# Substitutions in a minibinder against an HpcH/HpaI aldolase-family protein

The starting design is an 89-residue helical minibinder lying against a mostly helical face of its target, an HpcH/HpaI aldolase/citrate lyase domain-containing protein from Alphaproteobacteria. All structures and effects described here are computed predictions, untested by experiment.

Target sequence: MPEHGEIICHSRQHFEAAFATIRQLKPAIAPIIRTAPDAAAYAGALYLRAAASHSQKSPAEMELVVLDCGDDPSLVLGALRVGWSAFAFTGSPIVHDKVSELIARWGAHLVQINQGPVLDLHATADPIRRCQTWLSGLDQGITSGQRYAAQQG

Starting binder: MDDDDDDDDDDLSDEQIAALAKEFNEWENKLWKALFKIYLRDPDSPEERRFFERVMKRPPITYFDPKEIKQRAEDTKGLLEELERLYER

The predicted pose of the binder on its target:
Amino acid sequence: MPEHGEIICHSRQHFEAAFATIRQLKPAIAPIIRTAPDAAAYAGALYLRAAASHSQKSPAEMELVVLDCGDDPSLVLGALRVGWSAFAFTGSPIVHDKVSELIARWGAHLVQINQGPVLDLHATADPIRRCQTWLSGLDQGITSGQRYAAQQG
Amino acid sequence: MDDDDDDDDDDLSDEQIAALAKEFNEWENKLWKALFKIYLRDPDSPEERRFFERVMKRPPITYFDPKEIKQRAEDTKGLLEELERLYER
Repeated sequence: MPEHGEIICHSRQHFEAAFATIRQLKPAIAPIIRTAPDAAAYAGALYLRAAASHSQKSPAEMELVVLDCGDDPSLVLGALRVGWSAFAFTGSPIVHDKVSELIARWGAHLVQINQGPVLDLHATADPIRRCQTWLSGLDQGITSGQRYAAQQG
Repeated sequence: MDDDDDDDDDDLSDEQIAALAKEFNEWENKLWKALFKIYLRDPDSPEERRFFERVMKRPPITYFDPKEIKQRAEDTKGLLEELERLYER
């Protein structure tokens, strides 16, 4: 079943805003909190892990954050070893299956992303307010037709 | 003055943190690229299998500690050298 939305976080402030908003609004279906495309390659799994983990209230919340590894399975393996357990991966079907099989041995999994509206918090002056407005509209179904929610952030 | 002895040096400047993270990522990426190639083709030998499993059993790093990050990068260099010897004989 499709996720209702996705929030792209680039910094500790963004992760905090996303977590805080989800806790406050308690949407019927929580959005996926995720990193930017291919973020494992350029920002690094360890740095992003630290950013996300500072804003969580429990390990369960961190397990829900999705790291985008693009089409590079080696980034998935490396990120698994620095505490990530949910990954976006767009490699070929054969590589996808091998990666999925391998990481399942350590309790991790691949997540299908880009299945619904995306809010990208890049360059957002007030991430908390932006998340609140976006998620409230998404939950009501009124603003779900905006294809480029990430561009509006 | 030195009232900031909460050790900004232990927390490092943004530049120092970025440099450490970059070095760590570069070595880790090399290691994991090599390991995944082994996994894709299934290890051909007991040595490859043991190497793969040993690396996968290393404790994960779950927080940013500059000393641990530096040590892990050096350890990864050693693992890459070990892997090269495995194939060169």

The binder's helix 2 spans the site. At one end, I17 meets target Y47 and F24 rests on target L46 and V82. Further along, W32 and F36 cover the surface around target L77. Helix 3 reaches target L102, R105 and W106, and the following loop hydrogen-bonds to target R81. Each variant is built on, and compared with, the best design so far, called the baseline.

## N25D

N25, in the binder's helix 2, only grazes target G44. The N25D variant is predicted to keep its affinity, and the baseline stays. The aspartate settles against G44 and hydrogen-bonds to the target backbone at A45 and L46, but the cost of desolvating a charge may cancel that benefit.

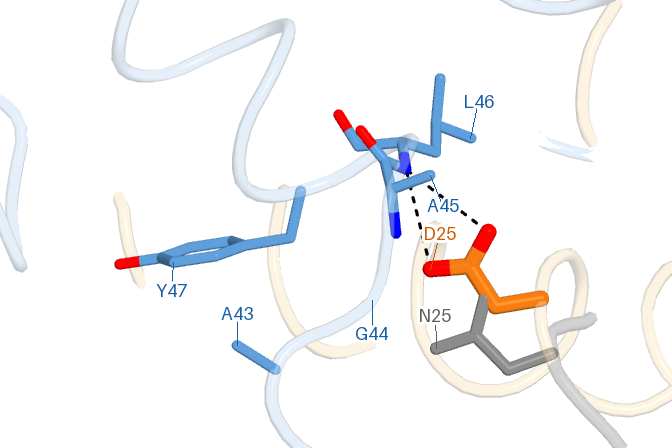
N25D beside target A43 through Y47, with the old side chain gray, the new one orange and target residues blue. Throughout, dashed lines are the polar contacts of just the one model drawn; a bond that most other predictions lack is treated as absent in the text.

## F24P and W32F

Binder F24 contacts target L46 and V82, while binder W32 covers target S74, L77, G78 and R81. With both substitutions, predicted binding drops. F32 retains the tryptophan's partners, whereas P24 loses hold of the target. Proline is the likelier culprit, since it removes a hydrophobic contact and may distort helix 2.

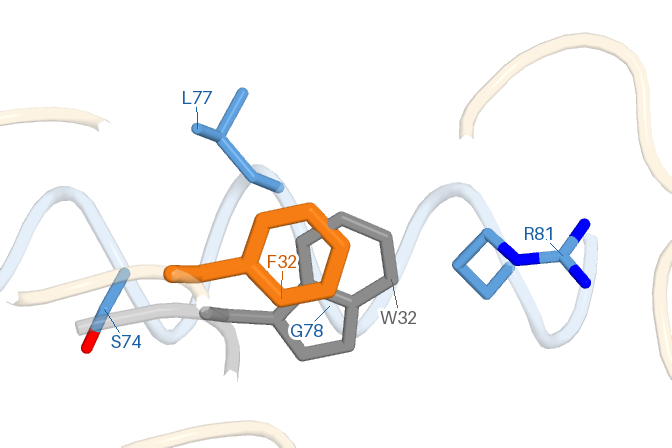
W32F with target S74, L77, G78 and R81.

## W32M and F36W

Binder W32 now changes together with F36, which lies a turn away against target P73, L77, V95, K98 and V99. The computed affinity comes out far ahead, and this variant becomes the baseline. M32 keeps the same partners, while W36 reaches target L102 and, in this model, leaves V95. A flexible methionine may give the larger ring room to fill this hydrophobic patch, though neither substitution can be credited alone.

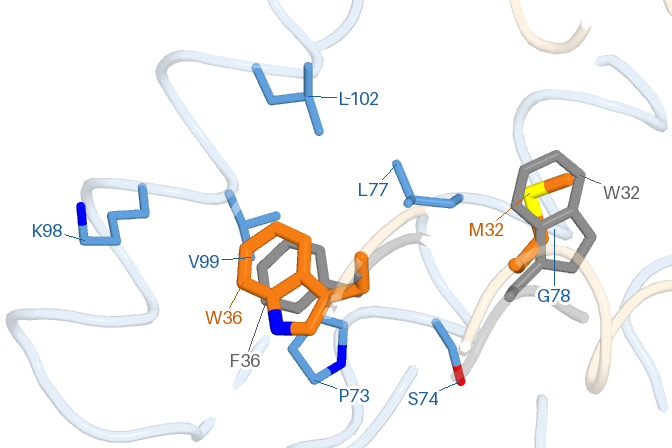
W32M and F36W with target P73, S74, L77, G78, K98, V99 and L102.

## D5L and M56I

Binder D5, in helix 1, has no lasting target contact; M56, in helix 3, nestles against target R81 and W106, with backbone hydrogen bonds to both. The variant loses predicted affinity. L5 remains unengaged, and I56 gives up the packing with R81 and the bond to W106. A β-branched side chain probably fits here less well than methionine.

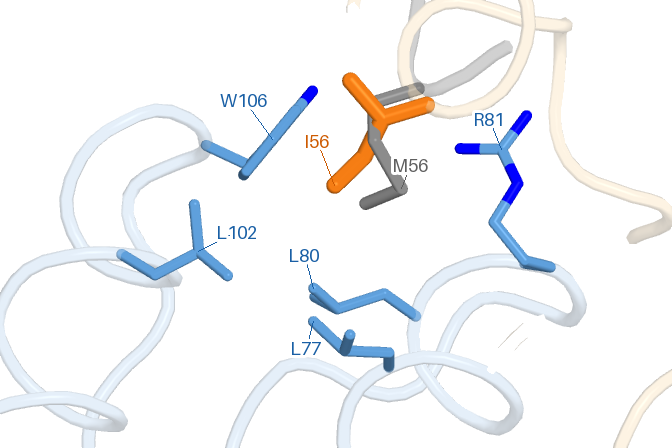
M56I among target L77, L80, R81, L102 and W106.

## F24V and I61V

Binder F24 sits on target L46 and V82, and loop residue I61 bonds backbone to backbone with target R81. With valine at both positions, modelled binding falls sharply. The backbone bond survives, but V24 no longer engages the target, and binder I69 also loses target L46. Valine seems too short to replace the ring.

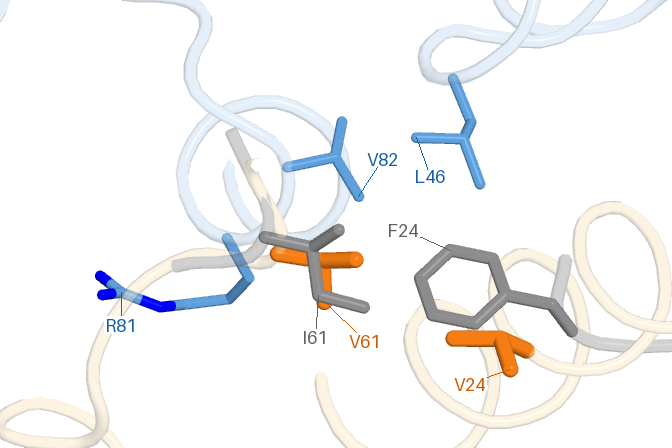
F24V and I61V with target L46, R81 and V82.

## R41P

R41, at the end of the binder's helix 2, has no stable partner on the target. With proline there, predicted affinity comes out even, and the substitution is not kept. P41 is equally unengaged, which probably explains the tolerance. Binder Y39, L40 and D42 pick up contacts with target K98, to no evident benefit.

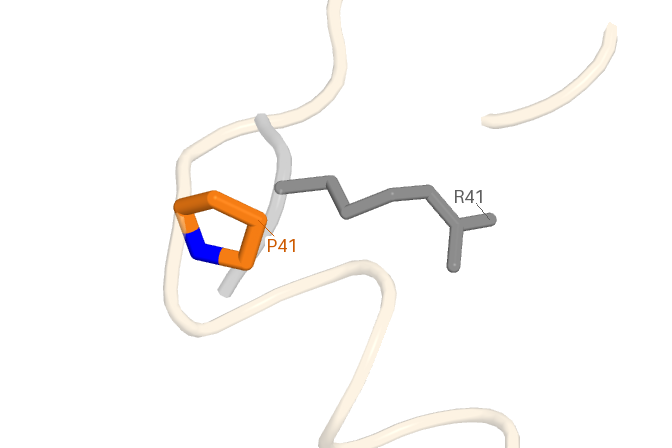
R41P, with no target residue near enough to draw.

## L40D

Binder L40, late in helix 2, leans on target K98. The L40D variant gains predicted affinity and becomes the baseline. D40 forms a salt bridge and a backbone hydrogen bond with K98, and binder K33 gains a salt bridge to target D72. Pairing with the lysine's charge appears to be worth more than a nonpolar contact with it.

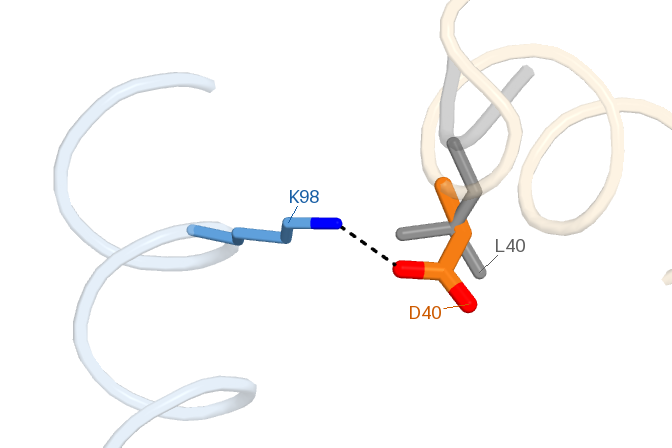
L40D beside target K98.

## Y39D

The neighbouring binder residue, Y39, lies across target K98 and L102. With aspartate in its place, computed binding drops. D39 only brushes K98 and leaves L102 altogether. Even near a lysine, this position seems to need bulk more than negative charge.

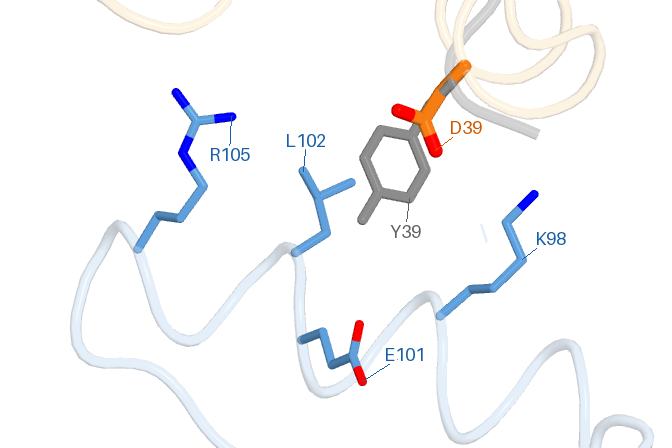
Y39D with target K98, E101, L102 and R105.

## F52Y

F52, in the binder's helix 3, presses against target L102. The tyrosine variant comes out behind in predicted affinity. Y52 scarcely reaches L102, and the salt bridge from binder E53 to target R105 disappears. The added hydroxyl may be poorly accommodated in this nonpolar spot, shifting the helix.

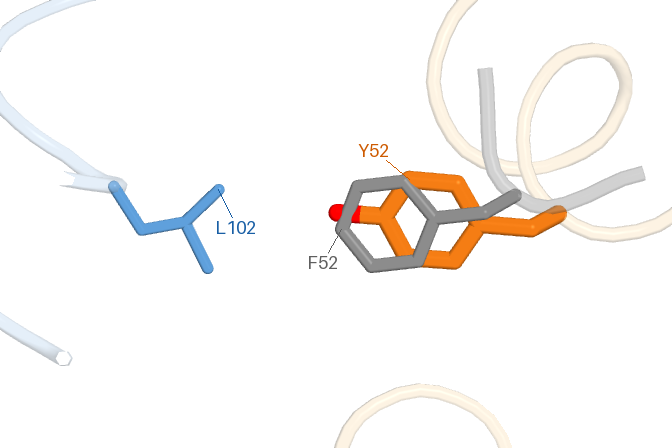
F52Y beside target L102.

## F24M, K33A and I69M

Binder F24 and helix 4's I69 share target L46, while binder K33 pairs with target D72 and touches S74. This variant is predicted to lose a great deal of affinity. M24 and A33 make only glancing contacts, the salt bridge is gone, and M69 disengages. The blame cannot be apportioned, but the result fits the earlier losses on replacing F24.

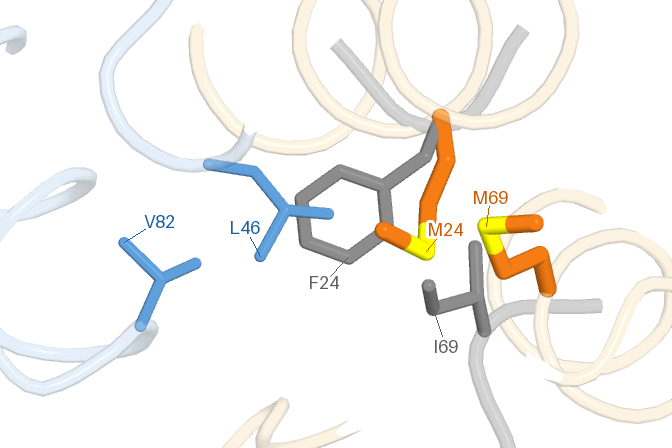
F24M and I69M with target L46 and V82.

## P59F and I61H

In the binder's loop, P59 skims target R81 and I61 bonds to its backbone. Given both substitutions, predicted binding drops. F59 rests on target L80 and R81, but H61 loses the backbone bond and binder P60 comes off R81. The loop apparently rearranges at a cost the new packing does not repay, and either substitution could be responsible.

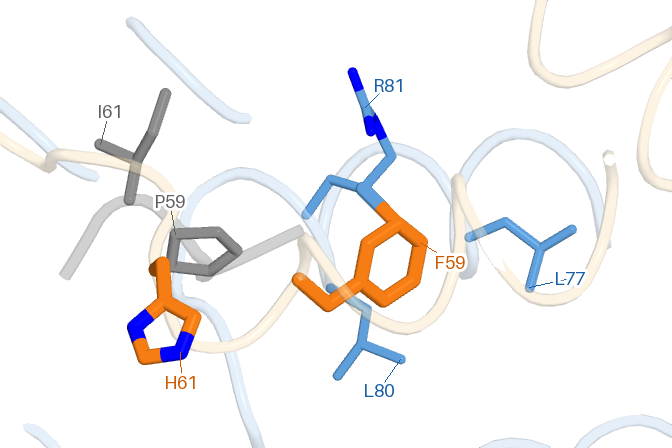
P59F and I61H near target L77, L80 and R81, with the old binder laid onto the new pose.

## D40L and Q71K

Binder D40 pairs with target K98, while Q71, in helix 4, makes no sustained contact. The modelled affinity comes out behind the baseline. L40 still touches K98 but lacks the salt bridge and hydrogen bond, and binder K71 stays uninvolved. This mirrors L40D and supports the value of the charge pair.

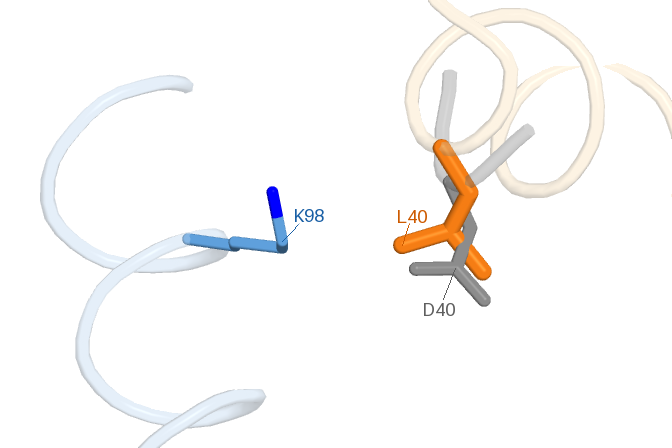
D40L beside target K98.

## Y39F and F52K

Binder Y39 and F52 both contact target L102, and Y39 also meets target K98. The variant suffers a large predicted loss of affinity. F39 holds L102 and adds target W106, but K52 disengages. Binder E53 loses its bridge to target R105, and binder D40 its hydrogen bond to K98. Together with F52Y, this suggests that position 52 tolerates polarity poorly, although Y39F may contribute.

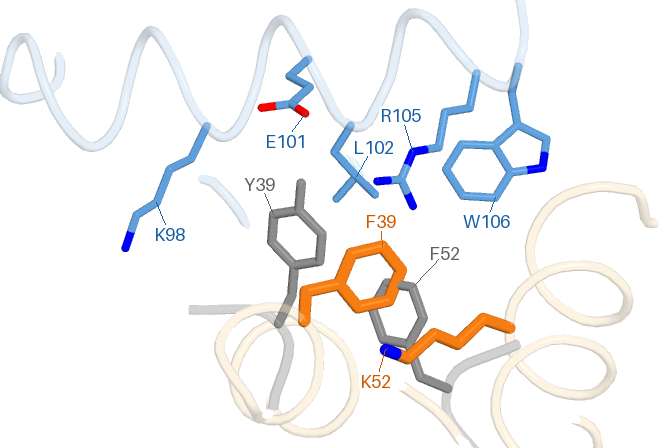
Y39F and F52K with target K98, E101, L102, R105 and W106.

## A18R, P60A and T62I

Binder A18, early in helix 2, has no persistent contact; in the loop, P60 rests on target R81 and T62 grazes target R49. With all three substitutions, predicted binding rises, making this the baseline. R18 and binder D14 now both lie against target Y47 and hydrogen-bond to it, and binder F64 reaches target A50. A60 still meets R81, while I62 has no steady partner. The grip on Y47 is the most plausible source of the gain, though no variant isolates it.

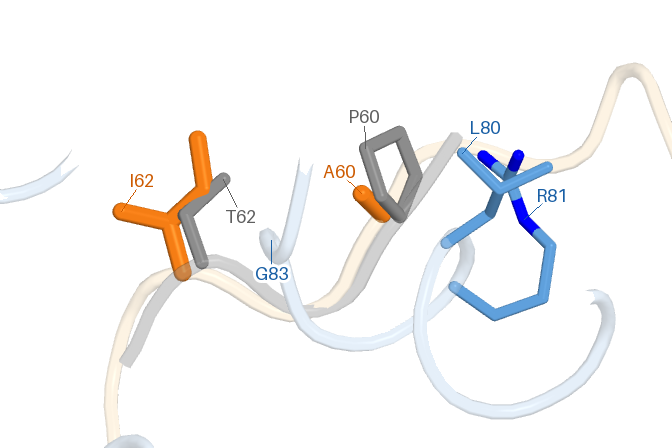
P60A and T62I near target L80, R81 and G83.

## I17L and I61Q

Binder I17 contacts target Y47, and binder I61 supplies the backbone bond to target R81. The computed affinity comes out even, so the baseline stands. L17 adds target A50. Q61 loses the bond, but binder E28, M32 and V55 gain contacts with R81. These may compensate, suggesting that the bond at 61 is replaceable.

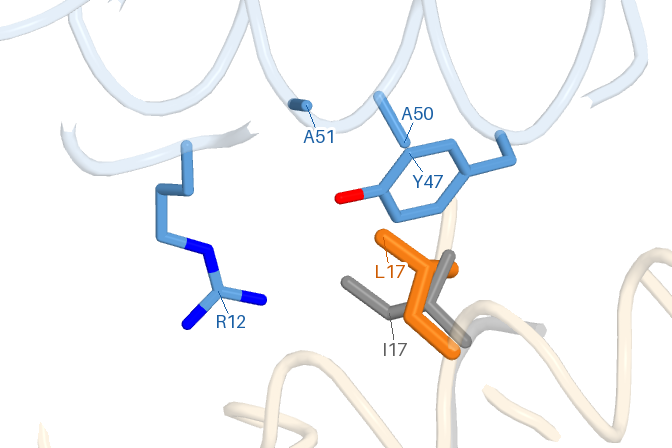
I17L with target R12, Y47, A50 and A51.

## K33R, L35Q and R58A

On the binder, K33 pairs with target D72, L35 lightly touches target L77, and R58 makes a backbone hydrogen bond to target R81. The variant is predicted to lose affinity. R33 preserves the salt bridge, but Q35 loses contact, and binder positions 56 and 58 lose their bonds to R81, although other residues gain contacts there. A disturbed loop or the loss of leucine's hydrophobic bulk could explain the decline.

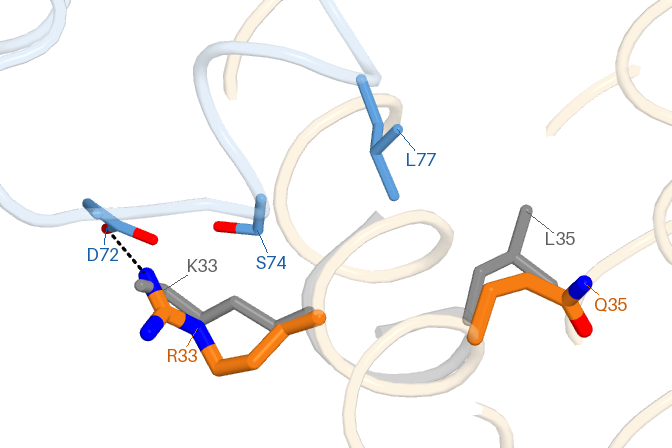
K33R and L35Q with target D72, S74 and L77.

## The final design and what the target favors

The best design carries A18R, W32M, F36W, L40D, P60A and T62I. It is predicted to bind far better than the start, and its interface is modelled with confidence.

Final binder: MDDDDDDDDDDLSDEQIRALAKEFNEWENKLMKALWKIYDRDPDSPEERRFFERVMKRPAIIYFDPKEIKQRAEDTKGLLEELERLYER

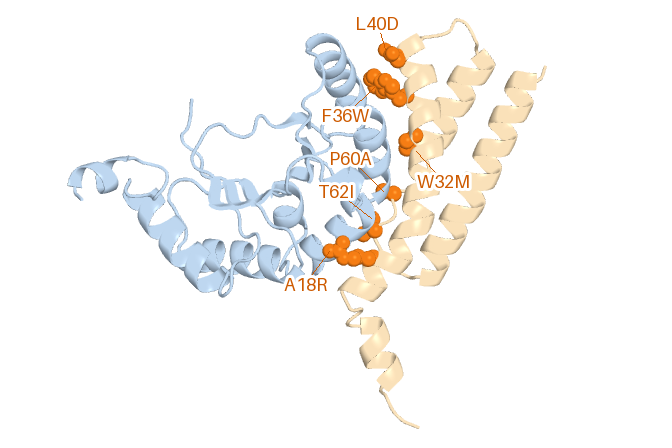
The final complex, with the target pale blue, the binder pale orange and side chains that differ from the start as orange spheres.

The predictions favor a binder with large hydrophobic side chains at the core of the interface. F24, supported by F64 and I69, covers target L46. The M32 and W36 pair covers target L77 and its surroundings. Aromatic rings at binder positions 39 and 52 meet target L102, and a flexible M56 fits against target R81 and W106.

Around that core, they favor matched polar partners: binder D40 for target K98, a basic residue at 33 for target D72, E53 for target R105, and D14 and R18 for target Y47. The binder's loop should stay engaged with target R81, though the exact bonds can vary.

The models argue against replacing the binder's F24 ring with a smaller or more flexible side chain, adding polarity at 52, or shortening 39 to aspartate, and more tentatively against β-branching at 56. Extra contacts alone do not ensure a predicted gain: aspartate adds hydrogen bonds at binder position 25 to no effect, yet helps at 40, where it meets a complementary charge.